# Reading a minibinder's interface with a Fido domain

The target is a Fido domain-containing protein from Nitrososphaera sp., possibly a single domain of it: MDRFNDIPNRRTRIVKKAATLMAGICFDQPFSEGNKETALDATIGYLNNNGFDLKDKSLKEKKEIYGLLVKTVFKFPGDKTIFHEVEGYLDKNVVSLT

The starting binder has 66 residues: MIKFSLEKLSDVIKEFKENNRKKPKLLVLFVVDYGDEALDELIKNGIPPKVVDGLKKIKDRVKAVD

Predicted starting complex, target first:
Amino acid sequence: MDRFNDIPNRRTRIVKKAATLMAGICFDQPFSEGNKETALDATIGYLNNNGFDLKDKSLKEKKEIYGLLVKTVFKFPGDKTIFHEVEGYLDKNVVSLT
Amino acid sequence: MIKFSLEKLSDVIKEFKENNRKKPKLLVLFVVDYGDEALDELIKNGIPPKVVDGLKKIKDRVKAVD
């Protein structure tokens, strides 16, 4: 049984789930307000629970993340491109917790 | 009883109510971690139907990655 192939894919799976969570909250708007803030905070929590973190959580970087998430408001219904854009961002910016 | 602690559930409900629906990250993580069982408890504790419906959709999106 080749279990080591599954281990390298764990990061990819967690990043994809995290991106789906973050973009999905902004897309679905389940809360009356604070959806972008909740999306970021919940995603950091999800990453932390799974052994990862964002490498830069400064206020400046958070504003850049919020800028990315605002784009979900201007997409046409059914356009899932932002999910892949958020995934690409996280793939470049997620690090392992030490 | 459900596999999550009553203390965890209480913290989740407290965050939602005390933050006036702002930044309910514990609520989101609770549903992602525990699925439909979590949703059932949130309904029993008076979480608004719109919020519960949205959380279910989010849970399903994340699960579909697998």

The site is mostly helical. Target Leu21, Ile25, Ala42 and Tyr46, with loop residues Pro30 and Phe31, offer nonpolar surface, bordered by charged Arg13, Lys17, Asp28 and Glu37. The binder meets it with helices 2 and 4.

Every structure and binding outcome here is computed, and none is measured. Each mutant is made from the best design so far and compared with it. Edited residues are always the binder's, and the partners they touch are the target's.

## Helix 4 and the edge of helix 2

Binder Val51 rests on target Phe31, and Val65 on Lys16, Lys17 and Thr20. Do Val51 to Ala and Val65 to Asp make the binder less effective?

Prediction: yes, far less. Ala51 loses Phe31. Asp65 forms a salt bridge with target Lys17, while binder Asp66 loses its own. Nonpolar contact seems to be spent merely to move an ion pair.

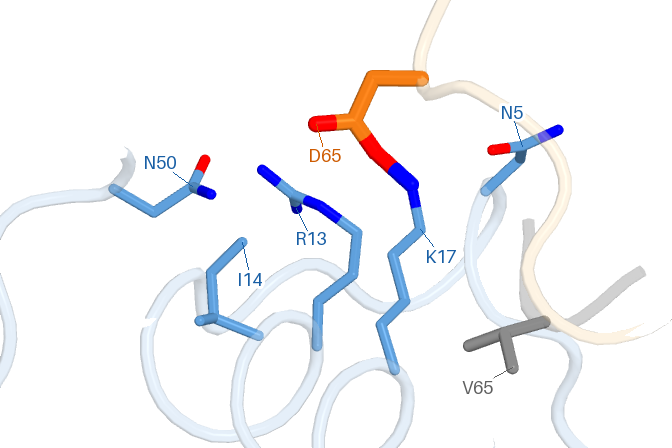
Val65 to Asp near target Arg13 and Lys17, with the old side chain gray, the new one orange and target residues blue. Throughout, dashed lines are the polar contacts of just the one model drawn; a bond that most other predictions lack is treated as absent in the text.

Leu9 has no steady partner, and Lys25 lies against target Asp41 and Ala42. What would you anticipate from Leu9 to Met with Lys25 to Ala?

Prediction: essentially no change, so neither edit is kept. Met9 stays off the target and Ala25 retains both partners, suggesting that the lysine's charged tip adds little.

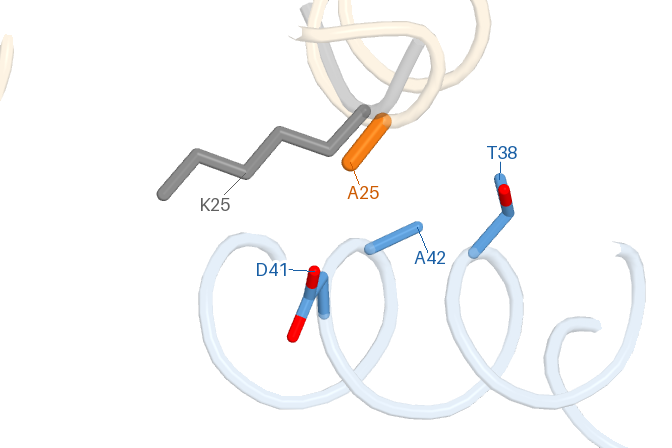
Lys25 to Ala beside target Thr38, Asp41 and Ala42.

Arg21 grazes target Phe31 and Ser32, Lys23 touches Glu37, Lys25 meets Asp41 and Ala42, and Asp66 pairs with Arg13 and Lys17. Tighter or looser after Arg21 to Leu, Lys23 to Tyr, Lys25 to Ala and Asp66 to Asn?

Prediction: much looser. Tyr23 and Ala25 keep their partners, but binder Leu21 finds none and neutral Asn66 cannot form salt bridges. That lost charge pairing is a plausible cause.

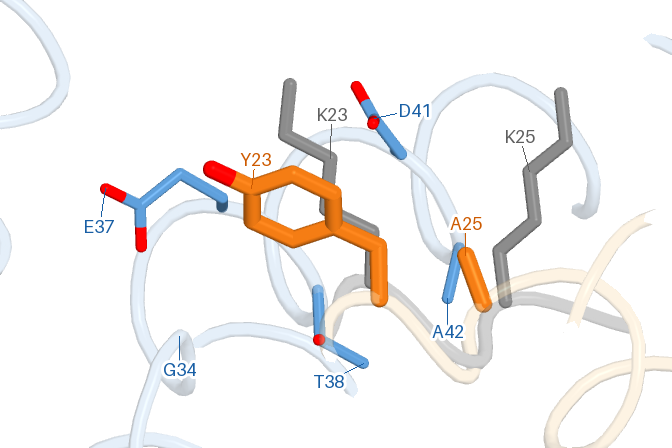
Lys25 to Ala and Lys23 to Tyr near target Glu37, Asp41 and Ala42.

## The nonpolar center

Leu29 covers target Ala42, Gly45 and Tyr46; Val32 touches Tyr46; Lys57 meets Asp28; and Ile58 sits on Ile25 and Pro30. Do Leu29 to Val, Val32 to Met, Lys57 to His and Ile58 to Trp weaken the binder?

Prediction: yes, greatly. Met32 adds target Leu21, and Trp58 hydrogen-bonds to Gly24 and Asp28. But Val29 reaches only Ala42, His57 hardly meets Asp28, and binder Arg61 loses its Asp28 salt bridge, perhaps displaced by the bulky indole.

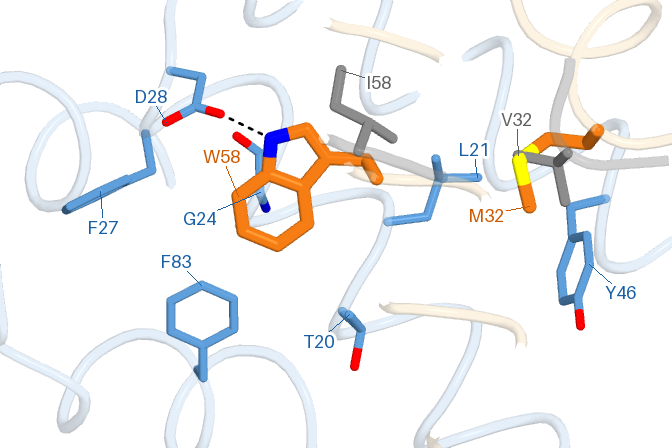
Ile58 to Trp and Val32 to Met among target Leu21, Gly24, Asp28 and Tyr46.

Val62 nestles against target Lys17 and Leu21, while Arg21, Lys23 and Leu29 sit as before. What do you expect from Arg21 to Tyr, Lys23 to Ser, Leu29 to Met and Val62 to Glu?

Prediction: a steep decline. The binder shifts, Tyr21 and Ser23 lack partners, and Met29 holds only Gly45. Glu62 hydrogen-bonds to target Leu21's backbone, but its charge probably suits this greasy spot poorly.

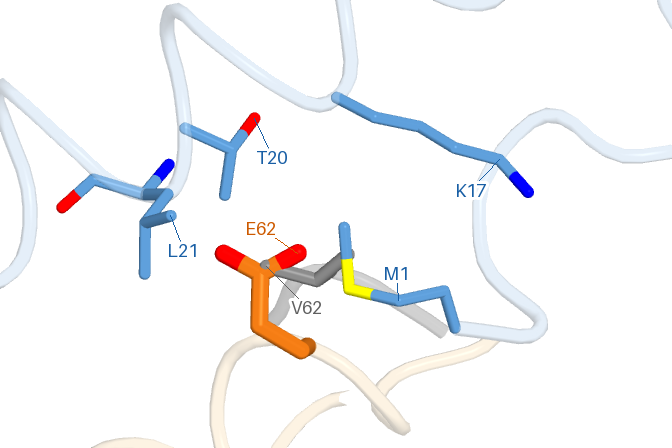
Val62 to Glu near target Met1, Lys17 and Leu21.

Leu27 brushes target Phe31, and Leu55 presses against it. Tighter or looser after Leu27 to Met and Leu55 to Glu?

Prediction: far looser. Met27 loses touch, and the binder moves, pulling its Val28 off target Ile25. Glu55 still meets Phe31, where an aromatic ring likely offers little compensation for stripping water from a carboxylate.

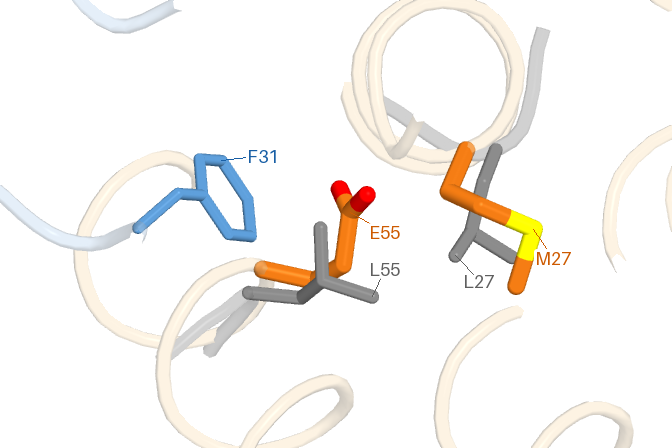
Leu55 to Glu and Leu27 to Met around target Phe31.

Val51, Ile58, Val62 and Val65 form a nonpolar stripe running from target Phe31 past Ile25 and Leu21 to Lys16. Is the binder less effective with Val51 to Ile, Ile58 to Thr, Val62 to Ala and Val65 to Arg?

Prediction: yes, by a wide margin. Ile51 keeps Phe31, but Thr58 turns to hydrogen bonding with Asp28, Ala62 moves to target Met1 and Arg3, and Arg65 has no partner. Dismantling most of the stripe probably outweighs the new polar bonds.

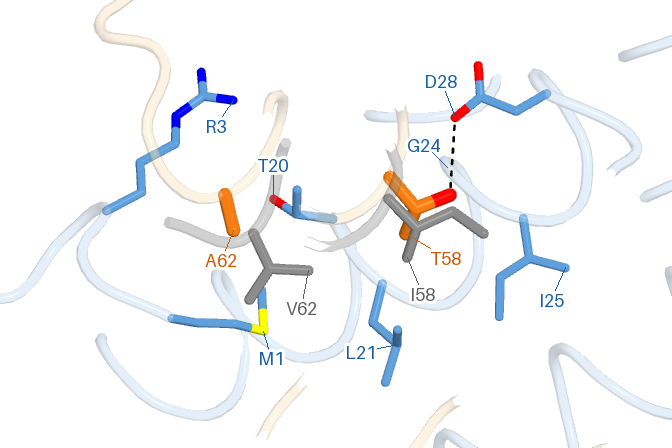
Ile58 to Thr and Val62 to Ala near target Arg3, Leu21, Ile25 and Asp28.

## Helix 2 against target Ala42 to Tyr46

Arg21 skims target Phe31 and Ser32, and Leu29 spans Ala42, Gly45 and Tyr46. What would follow from Arg21 to Trp and Leu29 to Glu?

Prediction: a large decline. Trp21 only brushes Ser32, and Glu29 makes glancing contacts. An acid near target Asp41 looks a poor substitute for leucine's nonpolar cover.

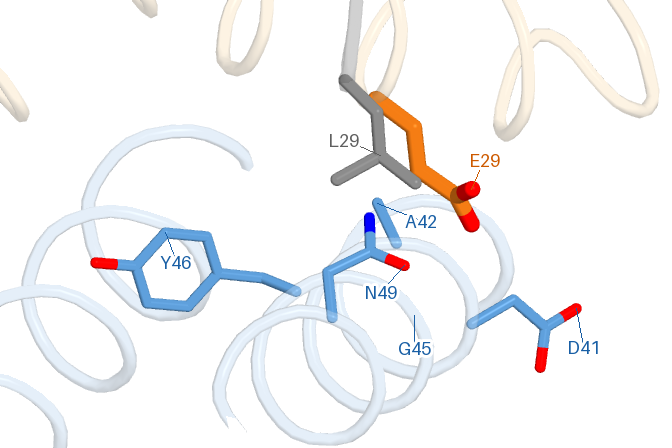
Leu29 to Glu beside target Asp41, Ala42, Gly45 and Tyr46.

Leu29 covers that same patch, Lys50 has no steady partner, Gly54 skims target Pro30, and Arg61 pairs with Asp28 while touching Phe83. Tighter or looser after Leu29 to Ala, Lys50 to Arg, Gly54 to Leu and Arg61 to Lys?

Prediction: looser. Ala29 and Arg50 touch nothing steadily, and Lys61 loses the salt bridge. Leu54 settles on Pro30 and binder Lys57 pairs with Asp28, which may soften the loss.

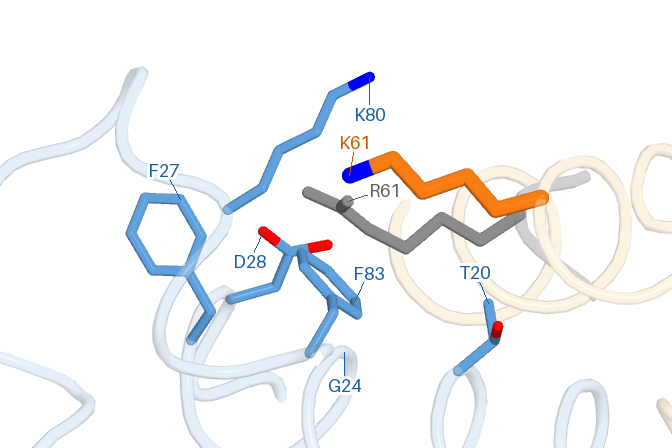
Arg61 to Lys near target Thr20, Asp28 and Phe83.

Leu29 and Val32 share target Tyr46. Do Leu29 to Phe and Val32 to Ala reduce the binder's effectiveness?

Prediction: yes, sharply. Phe29 lies on Asp41 and Gly45, and Ala32 falls short of the target. Neither holds Tyr46, so fit seems to matter beyond simple greasiness.

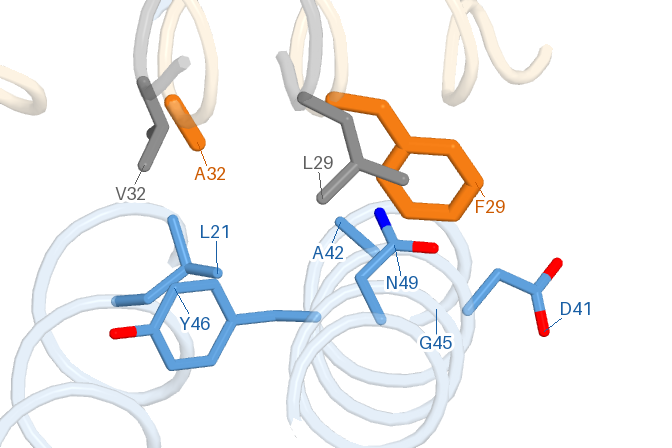
Leu29 to Phe and Val32 to Ala near target Asp41, Gly45 and Tyr46.

## Around target Phe31

Lys3 has no steady target contact, and Leu55 leans on target Phe31. What do you anticipate from Lys3 to Arg with Leu55 to Val?

Prediction: an improvement, and this becomes the best design so far. Binder Arg3 stays off the target and Val55 keeps Phe31. Binder Lys23 and Lys57 gain salt bridges to Glu37 and Asp28. The smaller valine may let the helices seat better, though the two edits are not separated.

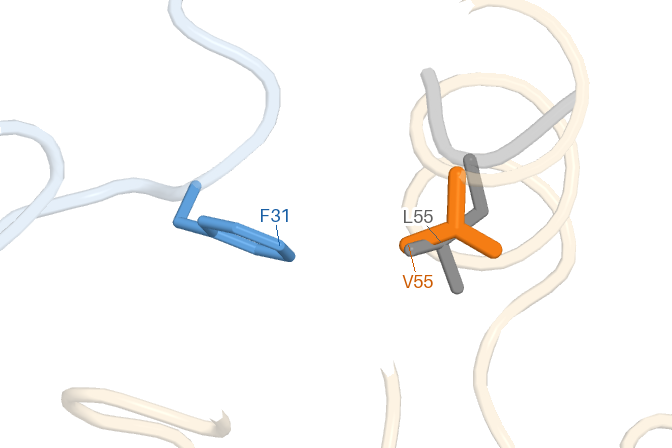
Leu55 to Val against target Phe31.

Val51 and Val55 touch target Phe31, Val65 meets Lys16, Lys17 and Thr20, and Asp66 pairs with Arg13 and Lys17. Tighter or looser after Val51 to Phe, Val55 to Phe, Val65 to Gln and Asp66 to Glu?

Prediction: much looser. Phe55 keeps the ring, Phe51 misses it, and Gln65 hydrogen-bonds to Thr20. Glu66 loses the salt bridges despite keeping its charge, hinting that geometry matters there.

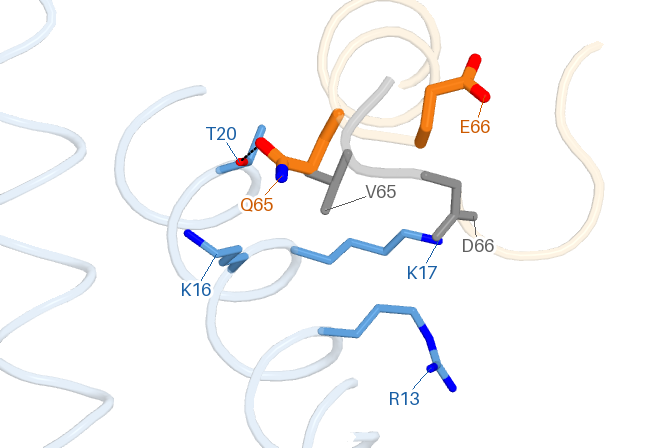
Val65 to Gln and Asp66 to Glu near target Arg13, Lys17 and Thr20.

Pro24 sits on target Phe31 and Thr38, and Lys25 on Asp41 and Ala42. Do Pro24 to Ile and Lys25 to Ile make the binder less effective?

Prediction: yes, far less. Ile24 keeps only Phe31, the binder's Ile25 picks up Thr38, and binder Lys22 and Lys23 lose contacts with Glu33 and Glu37. Adjacent branched side chains may crowd this end of the helix.

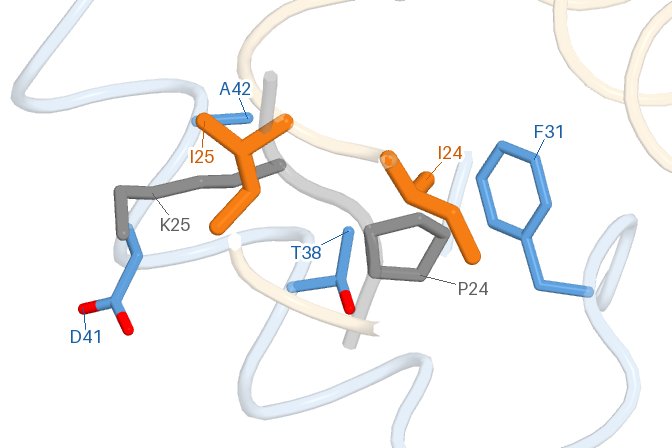
Lys25 to Ile and Pro24 to Ile near target Phe31, Thr38 and Asp41.

Lys23 pairs with target Glu37, Pro24 touches Phe31 and Thr38, Val51 meets Phe31, and Ile58 lies on Gly24, Ile25 and Asp28. What would you expect from Lys23 to Tyr, Pro24 to Ala, Val51 to Thr and Ile58 to Val?

Prediction: an improvement, so all four join Arg3 and Val55 in the best design so far. Tyr23 gives up Glu37, while Ala24 keeps both partners. Thr51 retains Phe31 and hydrogen-bonds to Pro30's backbone, and Val58 touches target Leu21, Ile25 and Asp28. Compact side chains may fit more snugly, but no single edit can take the credit.

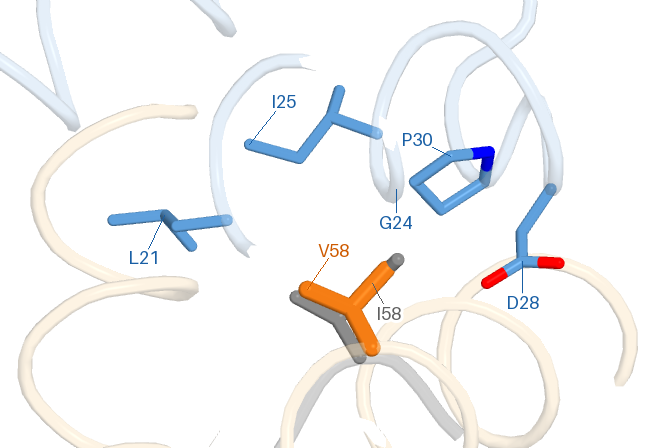
Ile58 to Val among target Leu21, Ile25 and Asp28.

Leu29 now covers target Gly45 and Tyr46, Lys50 and Thr51 hydrogen-bond to the backbone of Gln29 and Pro30, and Val58 sits over Ile25. Tighter or looser after Leu29 to Tyr, Lys50 to Ile, Thr51 to Ser and Val58 to Gly?

Prediction: far looser, with no reliable placement of the binder, so contacts cannot explain it. On general grounds, glycine removes packing and can destabilize a helix, and isoleucine cannot supply lysine's hydrogen bond.

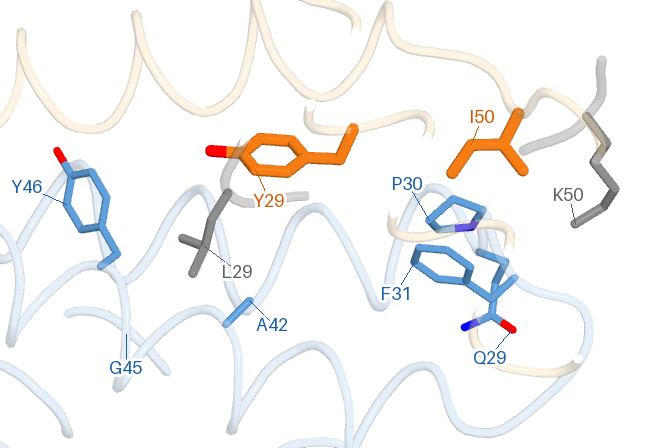
Lys50 to Ile and Leu29 to Tyr, overlaid on the earlier pose near target Gln29, Gly45 and Tyr46.

## The charged rim

Arg21 lies on target Glu33 and Gly34, Leu27 grazes Phe31, Lys57 meets Asp28, and Val65 rests on Lys16, Lys17 and Thr20. Do Arg21 to Asn, Leu27 to Asn, Lys57 to Glu and Val65 to Ala weaken the binder?

Prediction: yes, greatly. Neither asparagine holds the target, and the binder slides, bringing Ala65 to Tyr46. Glu57 sits close to Asp28, so repulsion probably contributes.

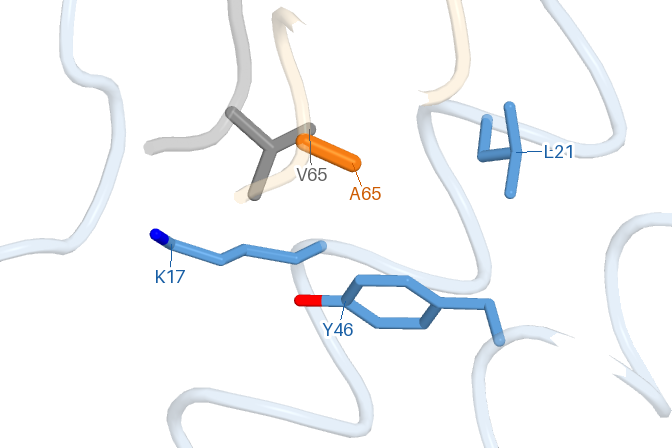
Val65 to Ala near target Lys17, Leu21 and Tyr46.

Phe16 touches target Phe31, Val32 touches Tyr46, Arg61 pairs with Asp28 beside Phe27 and Phe83, and Asp66 pairs with Arg13 and Lys17. What would follow from Phe16 to Leu, Val32 to Leu, Arg61 to Tyr and Asp66 to Glu?

Prediction: a steep decline. Leu16 loses Phe31 and Leu32 only skims Tyr46. Tyr61 lies against Asp28 and Glu66 makes a backbone hydrogen bond with Lys17, but their positions' salt bridges vanish, a likely cost.

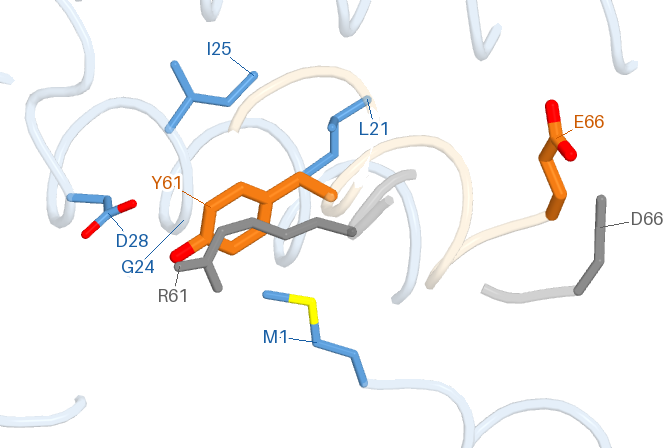
Arg61 to Tyr and Asp66 to Glu, with target Gly24, Ile25 and Asp28.

Arg21 meets target Glu33 and Gly34, Leu29 meets Gly45 and Tyr46, Gly54 skims Asp28 and Pro30, and Lys57 touches Asp28. Tighter or looser after Arg21 to Pro, Leu29 to Ile, Gly54 to Gln and Lys57 to Thr?

Prediction: much looser, and no trustworthy binding arrangement emerges. Proline might disturb helix 2, but there are no contacts to support an explanation.

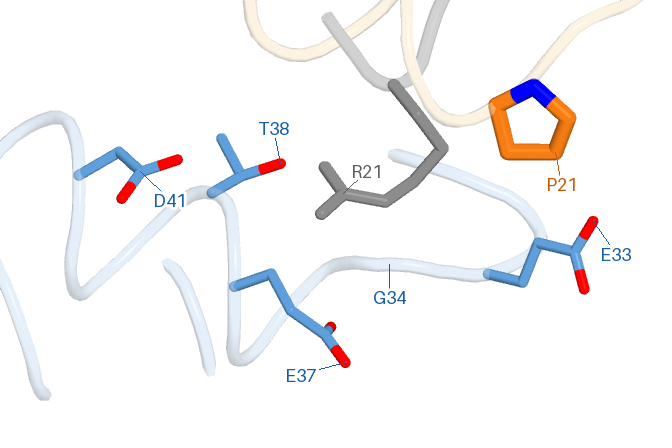
Arg21 to Pro near target Glu33, Gly34 and Glu37.

Val28 sits among target Ile25, Phe31 and Ala42, with Arg21 on Glu33 and Gly34, Lys50 bonded to Gln29, and Lys57 on Asp28. Is the binder less effective with Arg21 to Phe, Val28 to Asn, Lys50 to Arg and Lys57 to Tyr?

Prediction: yes, far less. The binder shifts, and although Tyr57 hydrogen-bonds to Asp28, Phe21 and Arg50 lack partners. Asn28 moves to Asp41, probably because an amide suits the nonpolar center poorly.

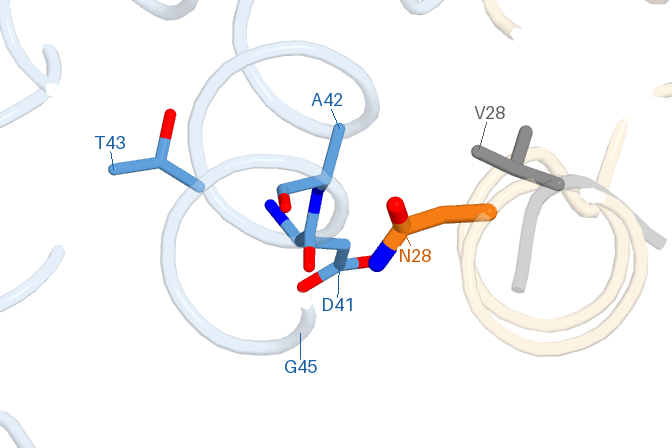
Val28 to Asn near target Asp41, Ala42 and Gly45.

## The whole interface

The best design overall carries Lys3 to Arg, Lys23 to Tyr, Pro24 to Ala, Val51 to Thr, Leu55 to Val and Ile58 to Val. Its modelled interface is confident, and it is predicted to bind better than the start.

Final sequence: MIRFSLEKLSDVIKEFKENNRKYAKLLVLFVVDYGDEALDELIKNGIPPKTVDGVKKVKDRVKAVD

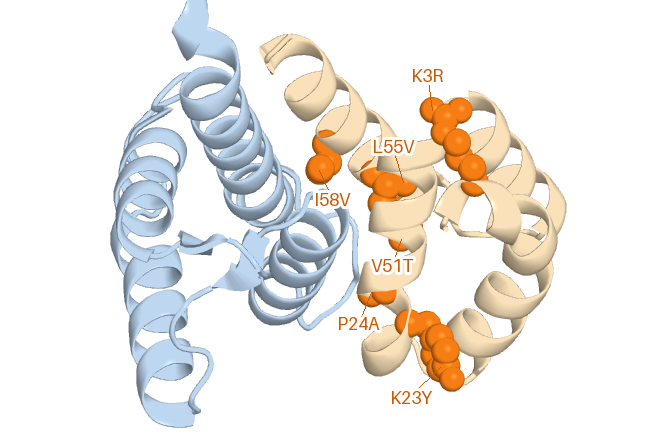
The final complex, with the target pale blue, the binder pale orange and side chains that differ from the start as orange spheres.

So what does this target want? Every mutant combines edits, so these lessons are inferences. The predictions favor compact side chains around target Phe31: binder Ala24, Val28, Val55 and Thr51, whose hydroxyl can also reach the loop backbone. They favor valines at binder positions 58, 62 and 65 along the target helix bearing Ile25, Leu21 and Thr20, and Leu29 with Val32 over target Tyr46. Every mutant replacing Leu29 fares worse.

At the rim, they favor binder Arg61 and Lys57 by target Asp28, Asp66 by target Arg13 and Lys17, and Arg21 near target Glu33. The binder's lysines at 23 and 25 appear replaceable. The predictions weigh against putting charges or amides on the nonpolar center, crowding it with bulky rings, stripping its contacts with alanine or glycine, and placing an acid beside target Asp28.